Designing a nanobody against an antibiotic biosynthesis monooxygenase

Our target is an antibiotic biosynthesis monooxygenase, or possibly one domain of it, from an endosymbiont of Galathealinum brachiosum. The site is a helical stretch and the loop and strand that follow it. Every structure here is computed, and what we call an effect on binding is a prediction, not a measurement.

Target sequence: MYAVIFTAERLVLDDEYNQTAEKMRTLAFEKYNCVDFQSLREGDKEITISYWKNLDDIHAWKQDKEHIQAQQSGRDKWYRHYDVKIVEILREYQEKRGSETEKRGSETY

Starting nanobody: QVQLQESGGGLVQAGGSLRLSCAASGSLISGLYMTWYRQAPGKQREWVATMNTNGSIVYASSVEGRFTLSRDNAKNTVYLQMNSLKPEDTAVYYCNLRRGSERYWGQGTQVTVSS

Predicted structure:
Amino acid sequence: MYAVIFTAERLVLDDEYNQTAEKMRTLAFEKYNCVDFQSLREGDKEITISYWKNLDDIHAWKQDKEHIQAQQSGRDKWYRHYDVKIVEILREYQEKRGSETEKRGSETY
Amino acid sequence: QVQLQESGGGLVQAGGSLRLSCAASGSLISGLYMTWYRQAPGKQREWVATMNTNGSIVYASSVEGRFTLSRDNAKNTVYLQMNSLKPEDTAVYYCNLRRGSERYWGQGTQVTVSS
């Protein structure tokens, strides 16, 4: 299991940003086999983590022409800066409390 | 046991229109991701359009402006209206439902666009 960690400081977030972000999330899931996607914001900071079974899918997603264009728009107008880390998840653990809903085939320790 | 049945495929001349249906049973479509894929002979399956869980829709660039995705929750059915069809749109079209990492597939419906 791999994760892509995107961290950014936002400058301006308009309707175009929101539409582009939704499209990129959809492409990651439906075209490139992303298995999960989480995004959190605090003030001007955003952390987005996407989860992937293999590196080849991450590579294909990064080469997507619309994704490249979205990153260019981020550099030009939406972000002061951003960074991307690709990491391998060596071990994962989940604890379930107060919910009967399973997600992503969760395992119990 | 979720089941999907695609329908509405057929033979049509270039410039024509078709409306595909995907009827679901065994689960409500509300709260799920609804996606159409297509696969031409000898090619990989290609993403066409997705309706997200909140009802927003995203199209592949190759079909944007020509295809329209919609749903009828009362009939538990998703529709793909395909206009201005081109020979390049010839494929088997598959409906897919997704909840988290779980996916359900239909058997496909053939669309053939003649020049």

We number sequentially along each chain, without an antibody numbering scheme. At the outset, the target's Glu30 meets binder Tyr37, Trp47, Thr50, Arg98 and Arg103, while its Glu22 hydrogen bonds to binder Asn52 and Ser56. Each round mutates the baseline, our best design so far, and is compared with it.

Round 1. We try p.Thr35Ile in CDR1 and p.Arg103Trp in CDR3, and predicted affinity decreases sharply. Thr35 only grazes target Glu30, but Arg103 forms a salt bridge with it and hydrogen bonds to the backbone of target Phe29. The variant has no reliable pose. Losing that positive charge is a plausible cause, though Ile35 may contribute.

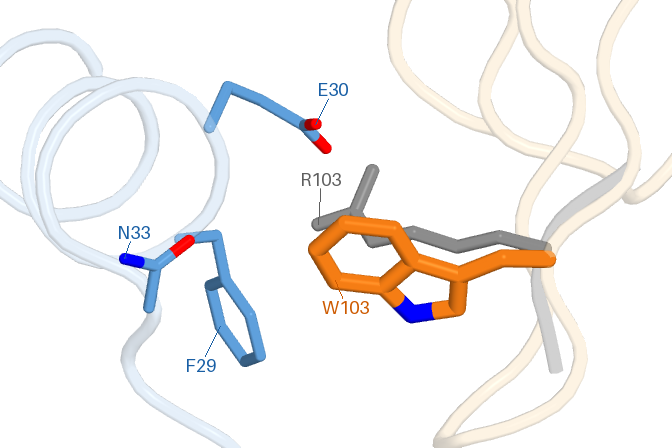
The p.Arg103Trp mutation, laid onto the baseline pose near target Phe29, Glu30 and Asn33, with the old side chain gray, the new one orange and target residues blue. Throughout, dashed lines are the polar contacts of just the one model drawn; the description keeps to bonds found in a majority of the models.

Round 2. Pairing p.Ser56Lys in CDR2 with p.Arg103Ile gives a large predicted loss. Ser56 hydrogen bonds to target Glu22, and lysine could in principle pair with that acid. Isoleucine, however, cannot supply Arg103's polar contacts, and no convincing complex emerges. The baseline stays.

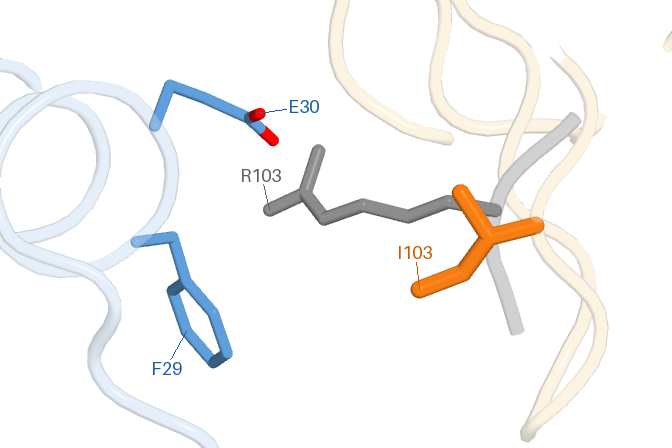
The p.Arg103Ile mutation, laid onto the baseline pose beside target Phe29 and Glu30.

Round 3. With p.Asn52Ser in CDR2 and p.Ser101Thr in CDR3, predicted affinity increases. Position 52 switches its hydrogen bond from target Glu22 to Thr26, and position 101, previously without a steady partner, rests against target Asp36. Binder Tyr33 also settles onto Thr26, Phe29 and Glu30, while Arg98 loses its salt bridge. The broader packing may outweigh that loss. We carry both mutations forward.

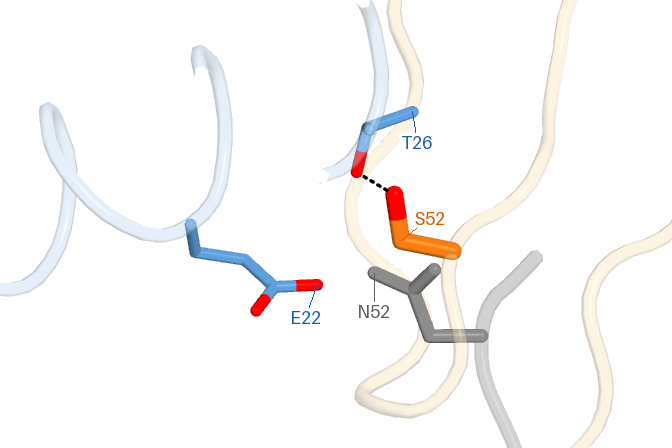
The p.Asn52Ser mutation with target Glu22 and Thr26.

Round 4. Next come p.Asn54Ser and p.Ser56Leu, both in CDR2, for a predicted gain. Asn54 leans on target Glu22, whereas Ser54 hydrogen bonds to it. Ser56 by now hardly reaches Glu22, but Leu56 packs against both Glu22 and Lys23. Charged side chains have hydrocarbon stems, which probably suit leucine. Both mutations join the baseline.

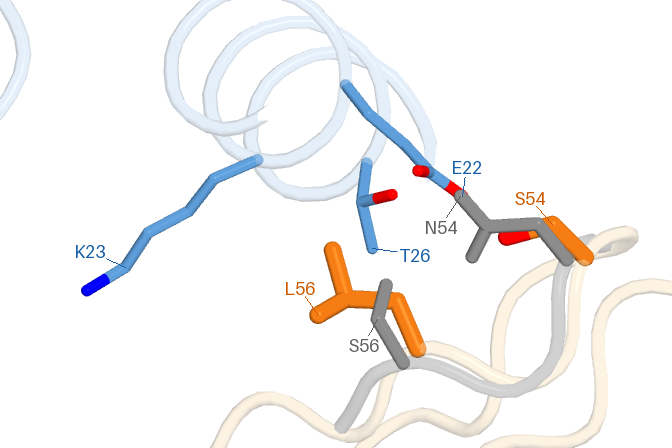
The p.Ser56Leu and p.Asn54Ser mutations with target Glu22, Lys23 and Thr26.

Round 5. We combine p.Leu32Lys in CDR1, p.Val58Leu in CDR2 and p.Arg99Glu in CDR3, and predicted affinity increases. Positions 32 and 99 make no lasting target contact before or after. Leu58 covers the same target residues as valine: Lys23, Thr26 and Leu27. It may fit more snugly, but the contacts do not explain the gain. All three are kept.

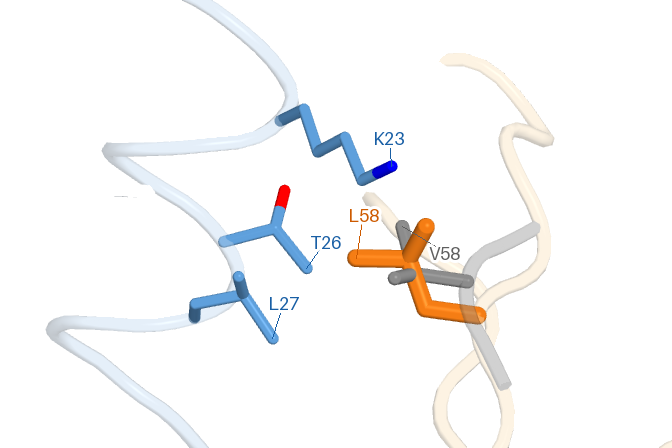
The p.Val58Leu mutation with target Lys23, Thr26 and Leu27.

Round 6. The mutations p.Ser54Arg, p.Leu56Arg and p.Arg98Val bring a large predicted loss, with no dependable pose. In the baseline, Arg98 lies against target Phe29 and hydrogen bonds to the backbone of Cys34 and Val35, bonds a valine side chain cannot make. The new arginines might attract target Glu22, but could also crowd the helix or repel Lys23. We keep none of them.

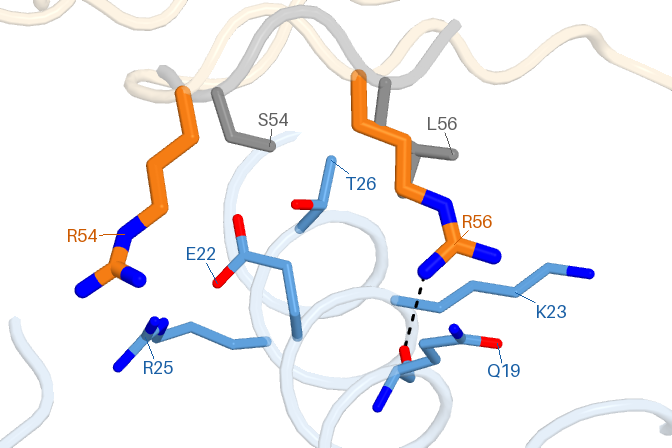
The p.Leu56Arg and p.Ser54Arg mutations with target Gln19, Glu22, Lys23, Arg25 and Thr26.

Round 7. For p.Tyr33Asn, p.Ser52Tyr and p.Gly100Tyr, predicted affinity decreases steeply, and the binder cannot be placed with confidence. Asparagine removes the ring covering target Thr26, Phe29 and Glu30. Ser52, now bonded to Glu22 and nestled against Thr26, may leave no room for tyrosine, and the same could hold for CDR3's Gly100, which brushes target Val35. The baseline stands.

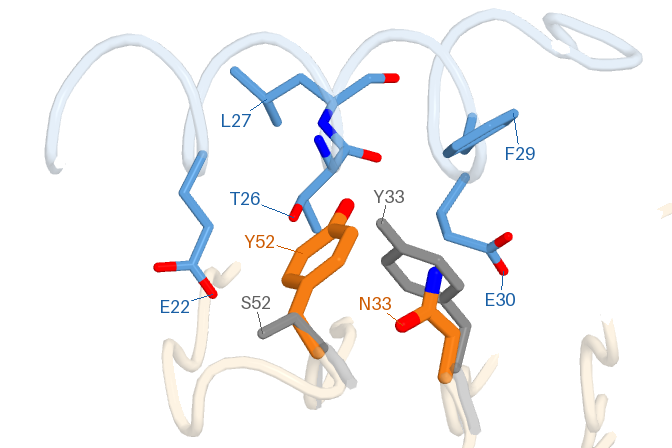
The p.Ser52Tyr and p.Tyr33Asn mutations, laid onto the baseline pose near target Glu22, Thr26, Phe29 and Glu30.

Round 8. Now we test p.Leu56Tyr with p.Arg103Lys, and the predicted loss is large. Lysine keeps the charge, but may not reach target Glu30 and the Phe29 backbone together as arginine's broad tip does. Alternatively, tyrosine may fit poorly where Leu56 meets Glu22 and Lys23. With no trustworthy pose, the cause stays open, and we discard both.

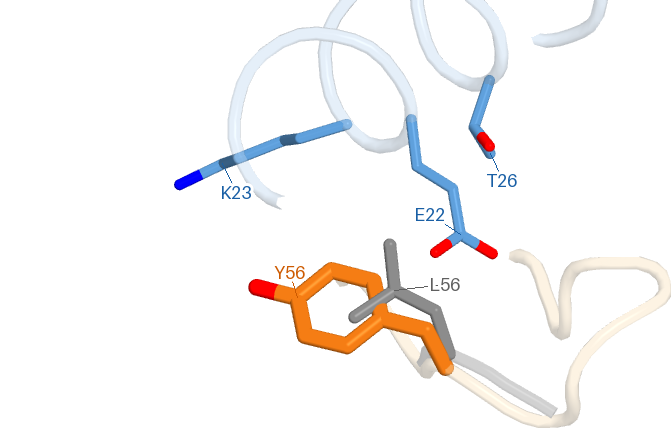
The p.Leu56Tyr mutation, laid onto the baseline pose beside target Glu22, Lys23 and Thr26.

Round 9. Here p.Ser52Asn and p.Ser54Asn restore two starting residues, and predicted affinity is essentially unchanged. Both asparagines keep the serines' hydrogen bonds to target Glu22, and Asn52 adds one to Thr26. Either small, neutral polar residue seems to serve, so the earlier gains may owe more to the accompanying mutations. We retain the serines.

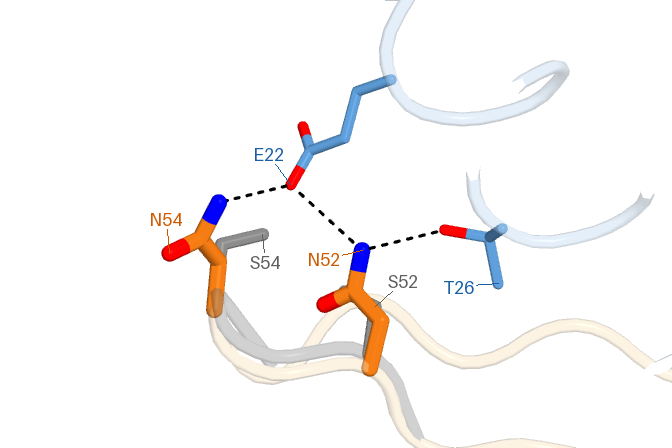
The p.Ser52Asn and p.Ser54Asn mutations with target Glu22 and Thr26.

Round 10. Introducing p.Tyr33Arg and p.Ser52Asp produces a large predicted loss. Arg33 still touches target Phe29 and Glu30 but gives up Thr26. Asp52 hydrogen bonds to Thr26, yet puts a negative charge beside Glu22, where serine offered a hydrogen bond. Binder Arg98 regains its Glu30 salt bridge, but both it and Arg103 lose their bonds to the target backbone. Repulsion and reduced packing probably contribute, and the baseline remains.

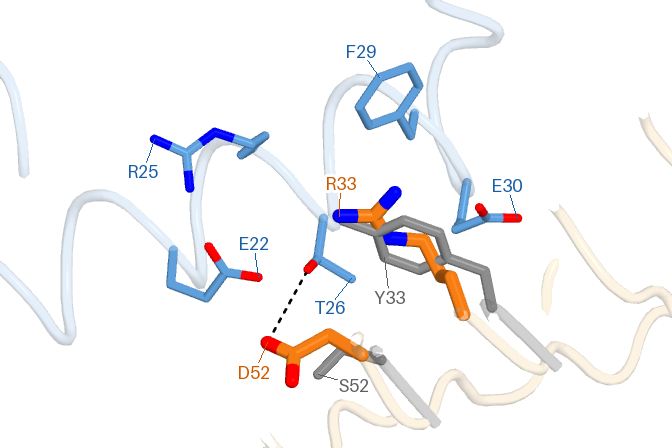
The p.Tyr33Arg and p.Ser52Asp mutations with target Glu22, Arg25, Thr26, Phe29 and Glu30.

Round 11. With p.Thr50Gly and p.Leu56Ile in CDR2, predicted affinity decreases greatly, leaving no credible pose. Thr50 sits against target Thr26 and Glu30, so glycine could leave a hollow there. Isoleucine branches closer to the backbone than leucine and may fit Glu22 and Lys23 less well. Neither is adopted.

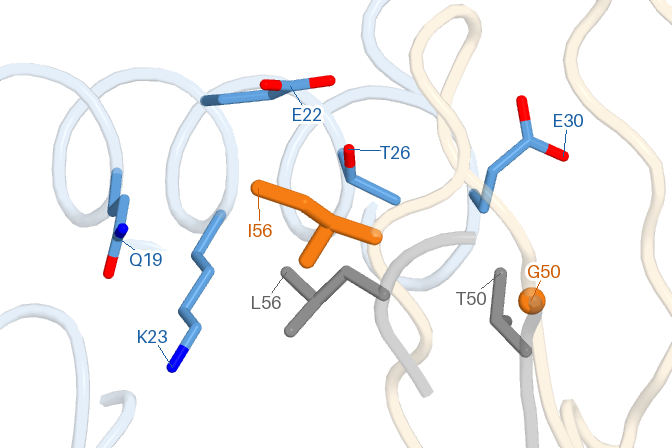
The p.Leu56Ile and p.Thr50Gly mutations with target Gln19, Glu22, Lys23, Thr26 and Glu30.

Round 12. We change CDR1 with p.Leu28Ile, p.Ile29Val and p.Ser30Ile, and predicted affinity stays about level. None of these binder positions holds a steady contact with the target in either design, which probably explains the tolerance. The baseline continues unchanged.

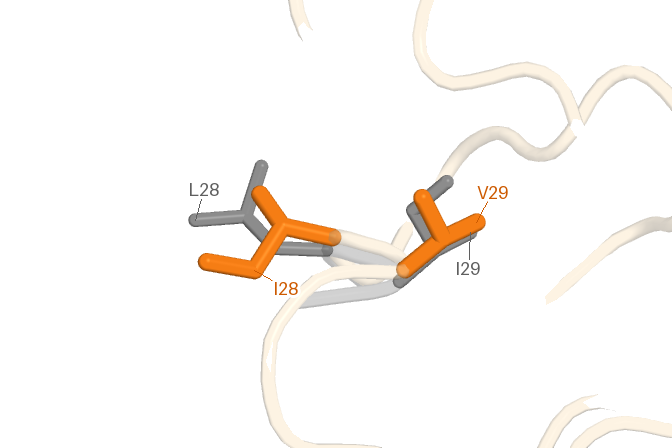
The p.Leu28Ile and p.Ile29Val mutations, with no target residue close enough to draw.

Round 13. Together, p.Ser52Asp, p.Leu56Met and p.Arg103Asn give a large predicted loss and no reliable complex. Aspartate would again face target Glu22, methionine replaces the leucine packed on Glu22 and Lys23, and asparagine cannot form a salt bridge with Glu30. Both charge changes look unfavorable on this acidic site. We set all three aside.

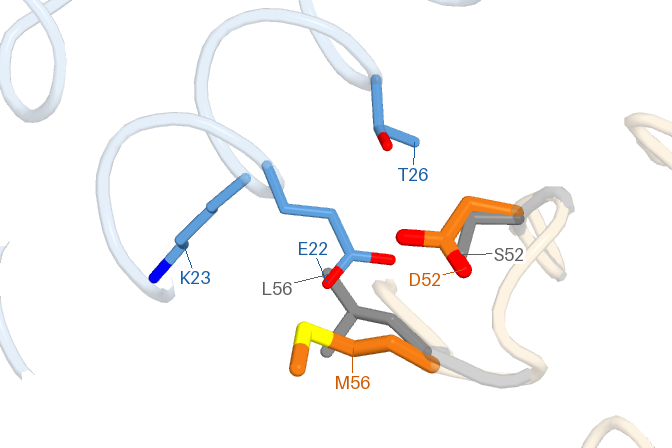
The p.Leu56Met and p.Ser52Asp mutations, laid onto the baseline pose near target Glu22, Lys23 and Thr26.

Round 14. On making p.Thr35Leu and p.Ser54Ala, we see predicted affinity decrease sharply. In this baseline, Thr35 packs against target Glu30 and hydrogen bonds to it, while Ser54 bonds to Glu22. Each mutation removes a hydroxyl from an acid's side, which may be why no convincing pose appears. Both hydroxyls stay.

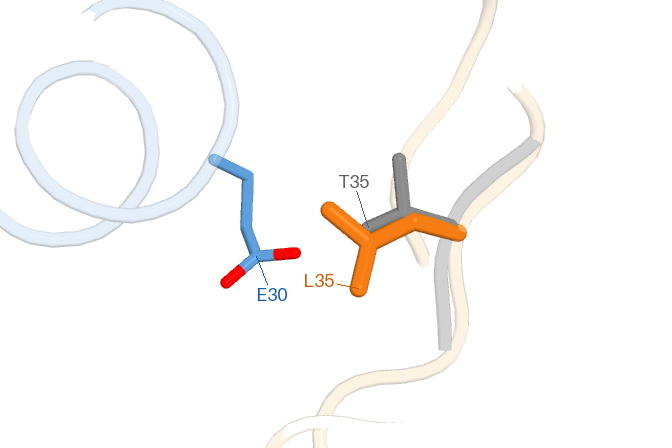
The p.Thr35Leu mutation, laid onto the baseline pose beside target Glu30.

Round 15. The pair p.Tyr33His and p.Arg103Thr yields a large predicted loss, and the pose is uncertain. Histidine offers a smaller, more polar ring to target Thr26, Phe29 and Glu30. Threonine is uncharged and probably too short for Arg103's bonds to Phe29 and Glu30. Either could be responsible, and the baseline holds.

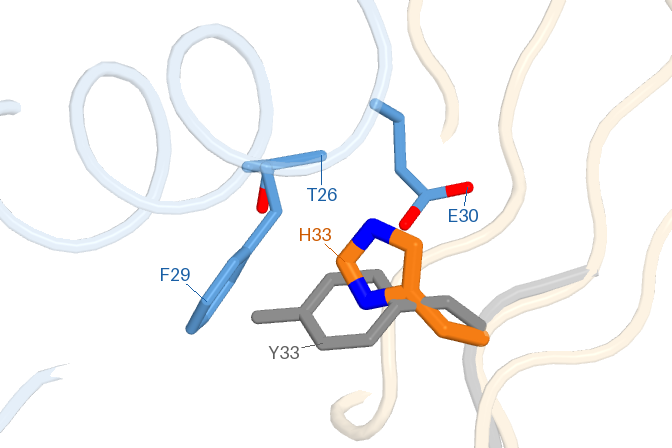
The p.Tyr33His mutation, laid onto the baseline pose near target Thr26, Phe29 and Glu30.

Round 16. We apply p.Tyr33Asn, p.Ser54Asn and p.Arg103Tyr, and predicted affinity decreases steeply, without a dependable pose. Asn54 keeps its bond to target Glu22 in round 9, so suspicion falls on removing Tyr33's ring and Arg103's charge from around Phe29 and Glu30. None is carried forward.

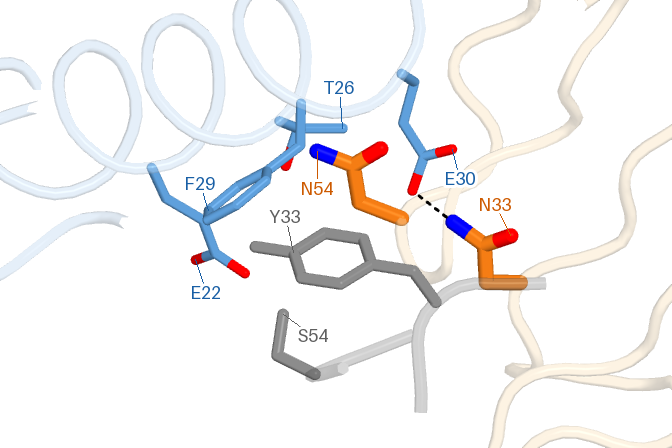
The p.Tyr33Asn and p.Ser54Asn mutations with target Glu22, Thr26, Phe29 and Glu30.

Our best design is therefore the one from round 5, which includes the mutations of rounds 3 and 4. Its predicted gain over the start is large, and its modelled interface is moderately confident.

Final nanobody: QVQLQESGGGLVQAGGSLRLSCAASGSLISGKYMTWYRQAPGKQREWVATMSTSGLILYASSVEGRFTLSRDNAKNTVYLQMNSLKPEDTAVYYCNLREGTERYWGQGTQVTVSS

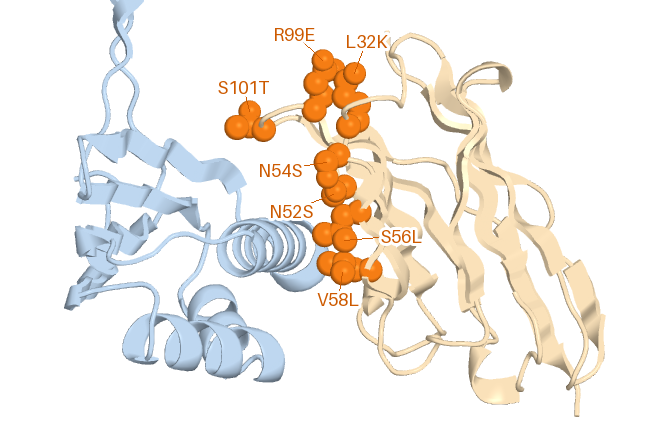
The final complex, with the target pale blue, the binder pale orange and side chains that differ from the start as orange spheres.

So what does this target want? The predictions favor surrounding its Glu30 with hydrogen bonds from binder Thr35 and Tyr37 and a salt bridge from Arg103. They favor small, neutral hydrogen-bond donors, serine or asparagine, at binder positions 52 and 54 facing Glu22. Packing along the helix comes from the binder's aromatic Tyr33 and Trp47, its compact Thr50, and leucines at 56 and 58. Beyond the helix, binder Arg98 bonds to the target backbone and Thr101 rests on Asp36.

Since mutations always come in groups, no single residue is proven essential. Still, the predictions argue against replacing binder Arg103 or Tyr33, stripping polar groups from beside the target's glutamates, hollowing out position 50, or putting bulk or negative charge at position 52, next to the target's Glu22.